Researcher: The target is the iron-only hydrogenase system regulator from Bacteroidota, possibly one domain of it, and the binder is a nanobody. Here are the two chains, each numbered sequentially from its first residue.
Target sequence: MRVIGILIENRDKDAIMSVQKTLTAYGCVIRTRLGVNEEFLGRPAGLVLLELTGDEIQMDLLEKDLLKLPGIILGKMVL
Starting nanobody: QVQLQESGGGLVQAGGSLRLSCAASGSLTNVIFEGWYRQAPGKLRELVAAINKTDDEAYADSVKGRFTISRDNAKNTVYLQMNSLKAEDTAVYYCNARELIDDEPYQYWGQGTQVTVSS

Structure prediction before any mutation:
Amino acid sequence: MRVIGILIENRDKDAIMSVQKTLTAYGCVIRTRLGVNEEFLGRPAGLVLLELTGDEIQMDLLEKDLLKLPGIILGKMVL
Amino acid sequence: QVQLQESGGGLVQAGGSLRLSCAASGSLTNVIFEGWYRQAPGKLRELVAAINKTDDEAYADSVKGRFTISRDNAKNTVYLQMNSLKAEDTAVYYCNARELIDDEPYQYWGQGTQVTVSS
């Protein structure tokens, strides 16, 4: 099981929209999507947690696409 | 309507090579994912190789180092180079493409091409 955390600094609207479009493109590997409002370095941030399921190849490509988006911090945990 | 057409399948000896092609016969405007799946008799369909819109490649462990996916945007064609073929690679191979149109995902499949690896 793979879990991805996406921290969107300053809740940047363009970054949020880009993340949402990317997740839509890979919707078949997302079992759970949880959005949380956070604070990072004294500023608002969005945190999105994903539980991934199914095809590891598509999970790998999702991660690569997310890493190319500006204004986010990505963390991964493999359970 | 976009249609995908596979070609290049056939019978090959173990250790041999084949190159599969997948040509799109319509307009793909915002392709986000292209991949090769295979299905052997009595088994579930599995993704073996994929390429995203920025040319990142990913492979199943069972084919890493032997299969290579590539794309020719000028010909609207995706390829699967299959080297060092094994009997367990025998399957029908399907190409798949996904695009976003107005932020909605669409998925297209070819009809498949048979690959048979003899020992």
């Amino acid at each position: 099981m793979r879990v991805i955390g996406i921290l969107i600094e300053n809740r940047d609207k363009d970054a949020i929209m880009s993340v949402q479009k990317t997740l839509t493109a890979y919707g078949c590997v997302i079992r759970t999507r949880l959005g949380v409002n956070e604070e990072f370095l004294g500023r608002p941030a969005g945190l999105v947690l994903l539980e991934l399921t199914g095809d590891e190849i598509q999970m790998d490509l999702l991660e690569k696409d997310l890493l190319k988006l500006p204004g986010i911090i990505l963390g991964k945990m493999v359970l | 309507q976009v249609q995908l057409q596979e070609s290049g399948g056939g019978l090959v000896q173990a250790g041999g090579s084949l190159r599969l092609s997948c040509a799109a016969s319509g307009s793909l405007t915002n392709v986000i994912f292209e991949g090769w799946y295979r299905q052997a008799p009595g088994k579930l369909r599995e993704l073996v190789a994929a390429i995203n819109k920025t040319d990142d490649e990913a492979y199943a462990d069972s084919v890493k180092g032997r299969f290579t996916i590539s794309r020719d945007n000028a010909k609207n064609t995706v390829y699967l180079q299959m080297n060092s073929l094994k009997a367990e690679d025998t399957a029908v191979y399907y190409c798949n493409a996904r695009e976003l149109i107005d932020d909605e995902p669409y998925q297209y499949w070819g009809q498949g091409t048979q690959v048979t690896v003899s020992s």
How does the starting design sit?

Modeller: It lies across two target helices. One offers K21, T24, A25 and Y26; the other runs from I57 to K68, with Q58, L61, K64 and D65 facing the binder. From CDR1, binder I32 packs against A25 and F33 against Q58 and L61. CDR2 covers the charged end of the second helix: N52 hydrogen-bonds to D65, T54 to K68, and D56 forms a salt bridge with K68, while the backbone of E57 hydrogen-bonds to K64. In CDR3, R98 hydrogen-bonds to Q58, D103 pairs with K21, and P105 rests on T24. Framework residue L47 adds contact with D55, I57 and Q58.

Researcher: How firm is any of this?

Modeller: It is all computed. The poses are predicted structures, the verdicts on binding are inferred from them, and nothing has been measured in a laboratory.

Researcher: Round 1 is N52T, in CDR2. The starting design is the incumbent, and its N52 packs on L61 and D65 as well as hydrogen-bonding to D65. Can threonine stand in?

Modeller: N52T is predicted to impair binding, so the starting design remains the incumbent. The variant gives no pose clear enough to show what T52 touches. A likely reason is that threonine is shorter and lacks the amide that asparagine offers to D65.

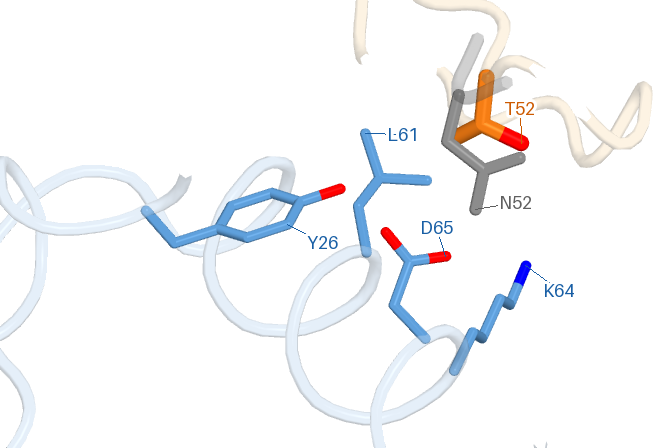
Close-up of N52T, with the old side chain in gray, the new one in orange and target residues Y26, L61, K64 and D65 in blue. These views use one predicted model apiece and draw its polar contacts as dashes; a bond that most other predictions lack is treated as absent in the text.

Researcher: Round 2 pairs two replacements, I32V in CDR1 and E57P in CDR2. I32 sits on A25, while E57 reaches K64 through its backbone. What happens?

Modeller: Predicted affinity rises, and the double variant becomes the incumbent. V32 still packs on A25, and the backbone of P57 keeps the hydrogen bond to K64. Valine is a slightly smaller greasy side chain, which plausibly suits a small alanine. The two changes arrive together, though, so the gain can't be assigned to either.

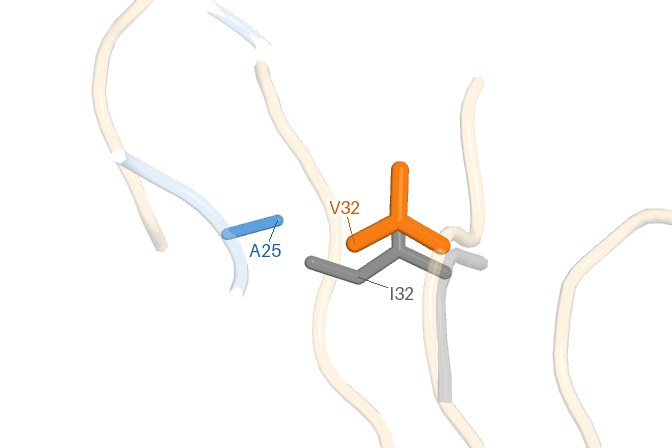
Close-up of I32V beside target residue A25.

Researcher: Round 3 is also a pair: N52R in CDR2 and L100K in CDR3. L100 packs on K21 and T24. Do two new positive charges fit?

Modeller: The pair is predicted to be severely damaging, and the incumbent stays. Neither new side chain has a placement that can be trusted. L100K probably hurts, since it puts a positive charge where a greasy side chain lay against the positively charged K21. R52 might have been expected to attract D65, but this round can't separate its effect from that of K100.

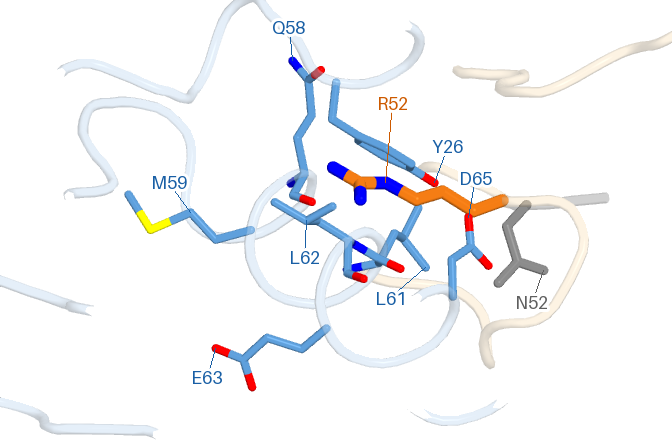
Close-up of N52R, laid onto the earlier design's pose, with target residues Y26, Q58, M59, L61, L62, E63 and D65.

Researcher: Round 4 is N30D, in CDR1. N30 has no steady contact with the target. Does a negative charge there matter?

Modeller: It is predicted to be tolerated, with binding about level, so the incumbent is kept. D30 has no steady target contact either, which fits a position that sits outside the interface.

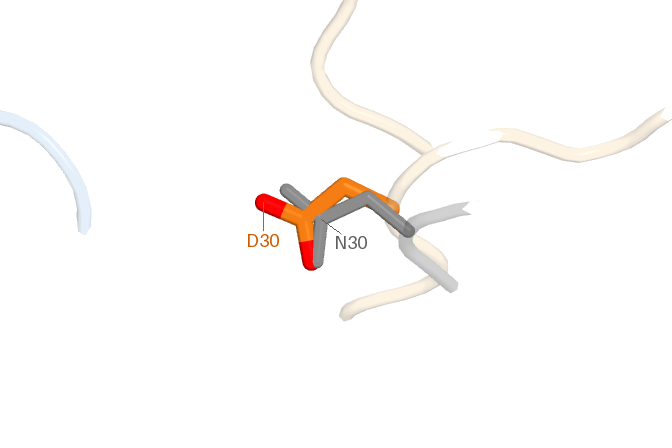
Close-up of N30D, where no target residue is close enough to be drawn.

Researcher: Round 5 is Y106V, near the end of CDR3. Y106 doesn't steadily touch the target either. Does losing an aromatic ring change anything?

Modeller: Computed binding goes up, and Y106V joins the incumbent. The contacts don't explain it: V106 touches nothing on the target, and neighbouring P105 even loses its packing on T24. An effect on the shape of the loop is possible, but the model doesn't demonstrate one.

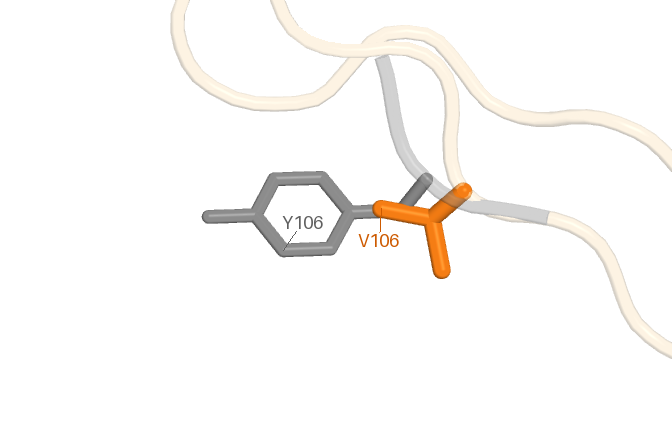
Close-up of Y106V, with no target residue near enough to be drawn.

Researcher: Round 6 is D103S, in CDR3. The starting design had a salt bridge from D103 to K21. Is it still there to lose?

Modeller: Swapping in serine leaves predicted affinity about where it was, and the incumbent is unchanged. In the incumbent's pose, D103 only grazes K21 and T24, and S103 only grazes T24. With the charge pair not firmly formed here, removing the charge seems to cost little.

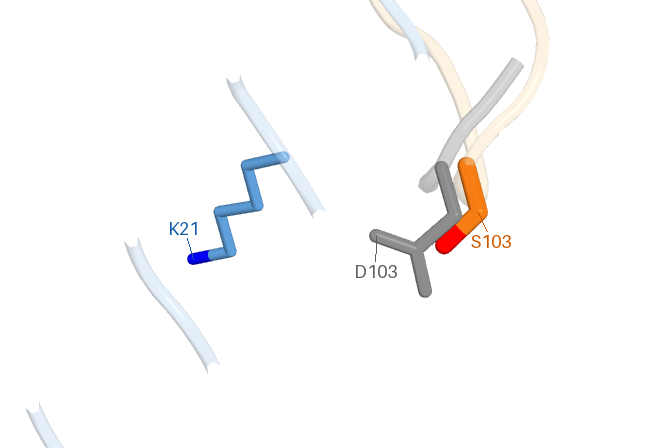
Close-up of D103S beside target residue K21.

Researcher: Round 7 is D56S, in CDR2. D56 packs on K64 and forms a salt bridge with K68. Could serine's hydroxyl be enough?

Modeller: This replacement is predicted to be harmful, so D56 stays in the incumbent. S56 does hydrogen-bond to K68, but the salt bridge and the packing on K64 are gone. A neutral side chain probably can't match a negative one between two lysines. L100 also loses its contact with T24 in this model.

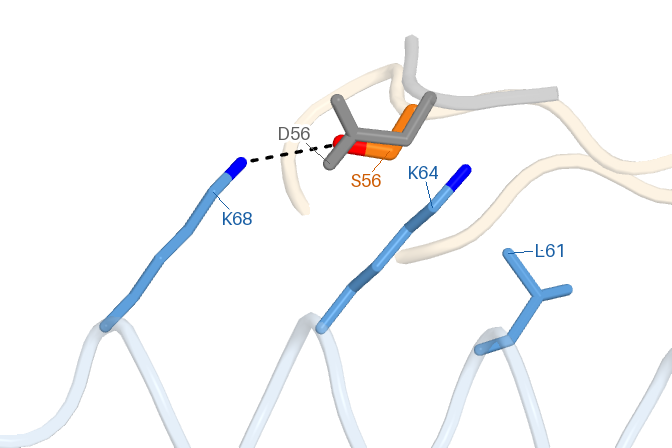
Close-up of D56S, with target residues L61, K64 and K68.

Researcher: Round 8 changes two CDR3 residues, D103H and P105F. Both old side chains only brush the target, D103 at K21 and T24, P105 at T24. Is there room for rings?

Modeller: The two together are predicted to impair binding badly, and the incumbent holds. No dependable pose emerges for H103 or F105. Two bulkier side chains may simply crowd this stretch, but the round doesn't show which one does the harm.

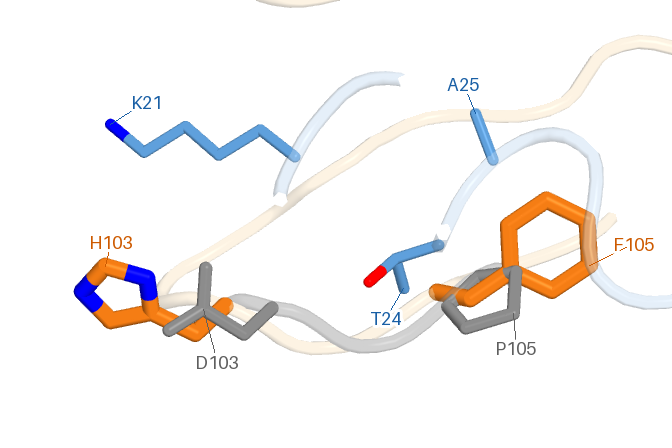
Close-up of P105F and D103H, with target residues K21, T24 and A25.

Researcher: Round 9 returns to CDR2 with N52E. In the incumbent, N52 packs on L61 and hydrogen-bonds to D65. What does a longer, acidic side chain do?

Modeller: Predicted affinity falls sharply, and the incumbent keeps its asparagine. The variant's contacts can't be read with confidence. The plain chemical concern is charge: glutamate puts a second negative group near D65, where the neutral amide could hydrogen-bond.

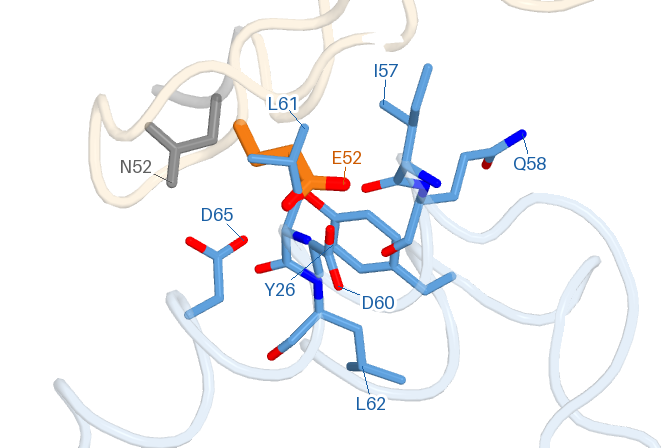
Close-up of N52E, laid onto the earlier design's pose, with target residues Y26, I57, Q58, D60, L61, L62 and D65.

Researcher: Round 10 is N52T again, now on an incumbent carrying I32V, E57P and Y106V. Does the new background rescue it?

Modeller: No, N52T is predicted to be strongly damaging here, a heavier loss than on the starting design. The incumbent is retained. Again T52 has no reliable position, so the model doesn't say why the penalty grows. The inference from round 1 still fits: threonine is a poor substitute for the amide facing D65.

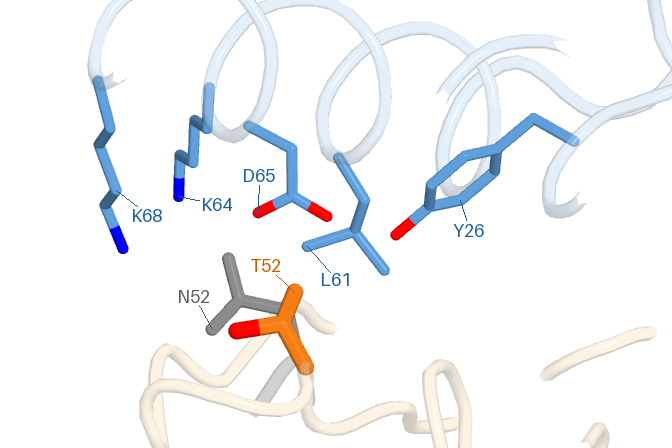
Close-up of N52T in the newer background, with target residues Y26, L61, K64, D65 and K68.

Researcher: Round 11 is F33E, in CDR1. F33 packs on Q58 and L61. Can a charged residue take its place?

Modeller: Computed binding goes down by a wide margin, and F33 remains in the incumbent. E33 has no settled pose. Glutamate swaps a broad aromatic surface for a charge that L61 can't pair with, which is the probable cause.

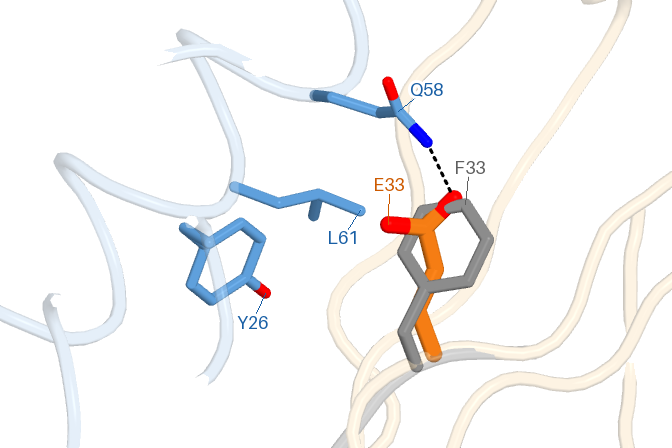
Close-up of F33E, with target residues Y26, Q58 and L61.

Researcher: Round 12 is L100Y, in CDR3, where L100 packs on K21 and T24. Tyrosine is larger, but still partly greasy. Does it fit?

Modeller: It is predicted to be very harmful, so the incumbent stands. Since this is a single replacement, the loss belongs to position 100 itself. Y100 can't be placed with confidence, but a bulky ring is probably too large for a spot that holds leucine.

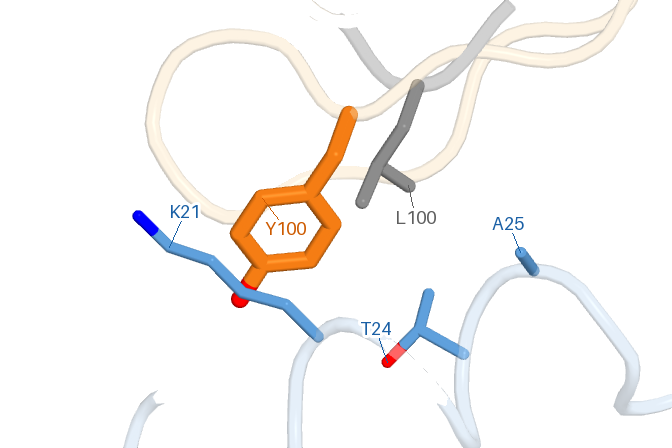
Close-up of L100Y, with target residues K21, T24 and A25.

Researcher: Round 13 is V31L, in CDR1. V31 makes no steady target contact, though it sits right beside V32. Does one more carbon count?

Modeller: V31L is predicted to be helpful and enters the incumbent. L31 itself still doesn't touch the target steadily. Around it, V32 gains packing on Y26 and P105 regains T24, while N52 loses its packing on L61 but keeps D65. The benefit may come through these neighbours, though the contacts don't prove it.

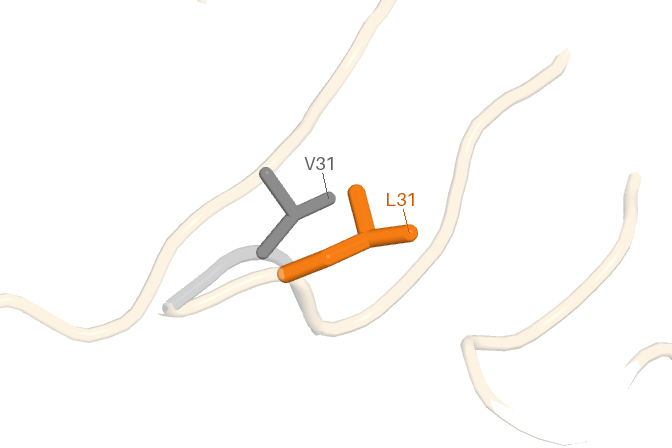
Close-up of V31L, where no target residue lies close enough to be drawn.

Researcher: Round 14 is Q107D, at the end of CDR3. Q107 has no steady contact with the target. What does a negative charge do there?

Modeller: Predicted affinity rises again, and Q107D is carried forward in the incumbent. No contact accounts for it. D107 doesn't steadily touch the target, and P105 loses its packing on T24 once more.

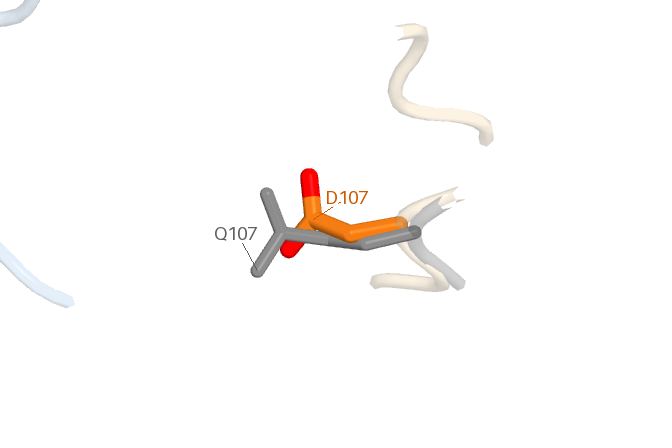
Close-up of Q107D, with no target residue close enough to be drawn.

Researcher: Round 15 combines L100S and P105I in CDR3. L100 now packs on K21, T24 and A25, while P105 just brushes T24 and A25. Can the greasy contact move from one position to the other?

Modeller: The swap is predicted to be disadvantageous, and the incumbent is unchanged. I105 does pack on A25, but S100 hardly reaches it. Two polar contacts vanish as well: the hydrogen bond from R98 to the backbone of A25 and the salt bridge from D103 to K21. Serine is probably too small and polar to replace leucine's packing, although the paired design leaves the share of each change open.

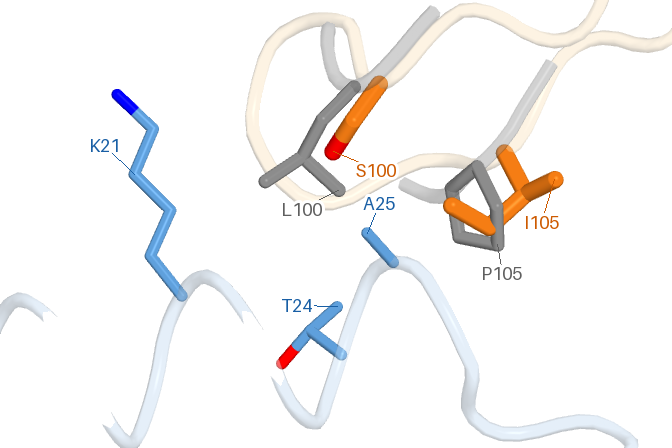
Close-up of L100S and P105I, with target residues K21, T24 and A25.

Researcher: Round 16 is Y59F, in CDR2. Y59 lightly touches I57. Is its hydroxyl needed?

Modeller: Apparently not: the replacement is predicted to be harmless, with no real change, and the incumbent stays as it is. F59 makes the same light contact with I57, so the hydroxyl appears to do little at this interface.

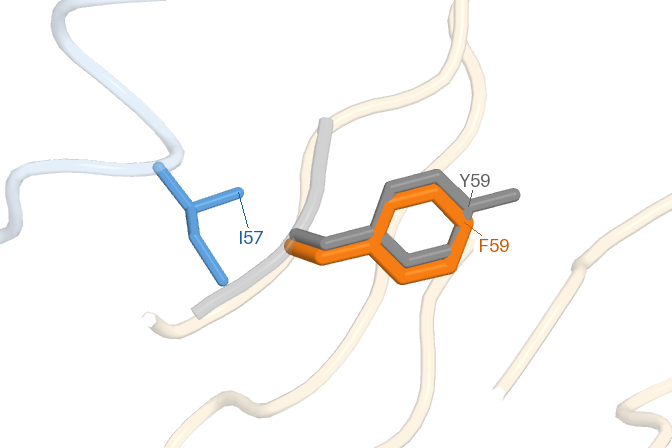
Close-up of Y59F beside target residue I57.

Researcher: Round 17 is N52D, in CDR2. Aspartate is almost the same size as asparagine, and N52 now contacts only D65, through its hydrogen bond. Does the shape carry it?

Modeller: It doesn't; N52D is predicted to impair binding severely, and the incumbent keeps N52. This variant has a readable pose. D52 forms a salt bridge with K68 but sits close to D65, which has the same charge. Repulsion there probably outweighs the new pairing.

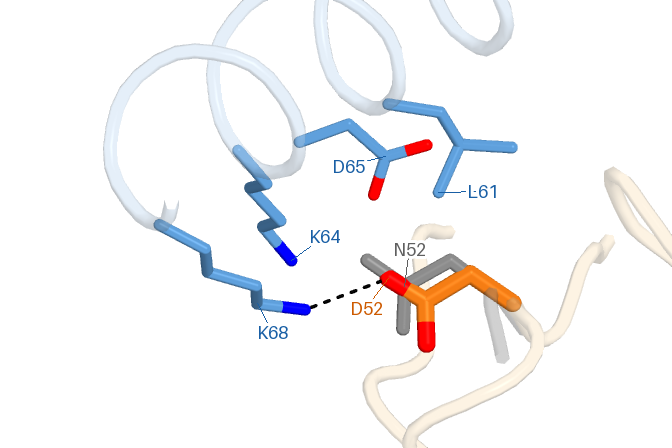
Close-up of N52D, with target residues L61, K64, D65 and K68.

Researcher: Which design comes out on top overall?

Modeller: The incumbent after Q107D. It carries V31L, I32V, E57P, Y106V and Q107D, and its predicted binding is far better than the starting design's.
Best design: QVQLQESGGGLVQAGGSLRLSCAASGSLTNLVFEGWYRQAPGKLRELVAAINKTDDPAYADSVKGRFTISRDNAKNTVYLQMNSLKAEDTAVYYCNARELIDDEPVDYWGQGTQVTVSS

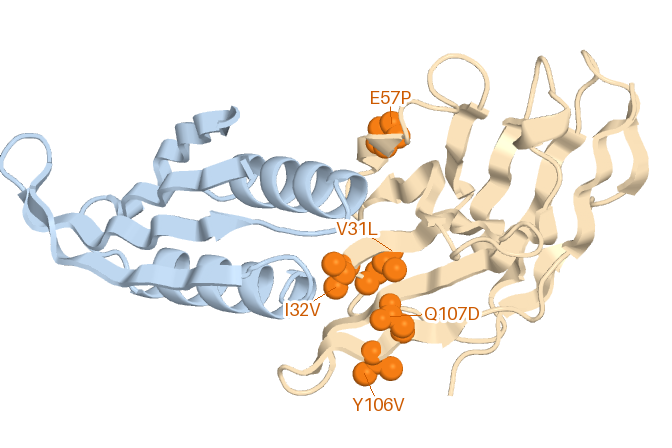
The whole final complex, with the target in pale blue, the binder in pale orange and the side chains that differ from the start as orange spheres.

Researcher: So what does this target want from a binder?

Modeller: The predictions favor a greasy centre with matched polar contacts around it. At 33, they favor an aromatic side chain against Y26, Q58 and L61, and an acidic one is to be avoided. At 32, a small greasy residue suits A25 and Y26, though valine was tested only alongside E57P. At 100, leucine fits over K21, T24 and A25. Tyrosine fails there alone, while lysine and serine fail only in pairs, so their own costs are less certain.

Researcher: And the charged end?

Modeller: Position 52 favors asparagine, whose neutral amide can hydrogen-bond to D65. Threonine, aspartate and glutamate all lose there, and arginine loses in a pair. Position 56 favors a negative charge near K64 and K68. At 57, proline is compatible with the backbone hydrogen bond to K64. R98 bonds to Q58 and the backbone of A25 in the final model, but no replacement tests it. D103 can pair with K21, yet serine matched it when that pairing was loose.

Researcher: What about positions that don't touch the target?

Modeller: They still deserve attention. V31L, Y106V and Q107D are each predicted to help without a steady contact of their own, for reasons the models leave open. N30D and Y59F change little. Around 103 and 105, the predictions give reason for caution with bulky pairs such as histidine plus phenylalanine, without saying which one is at fault.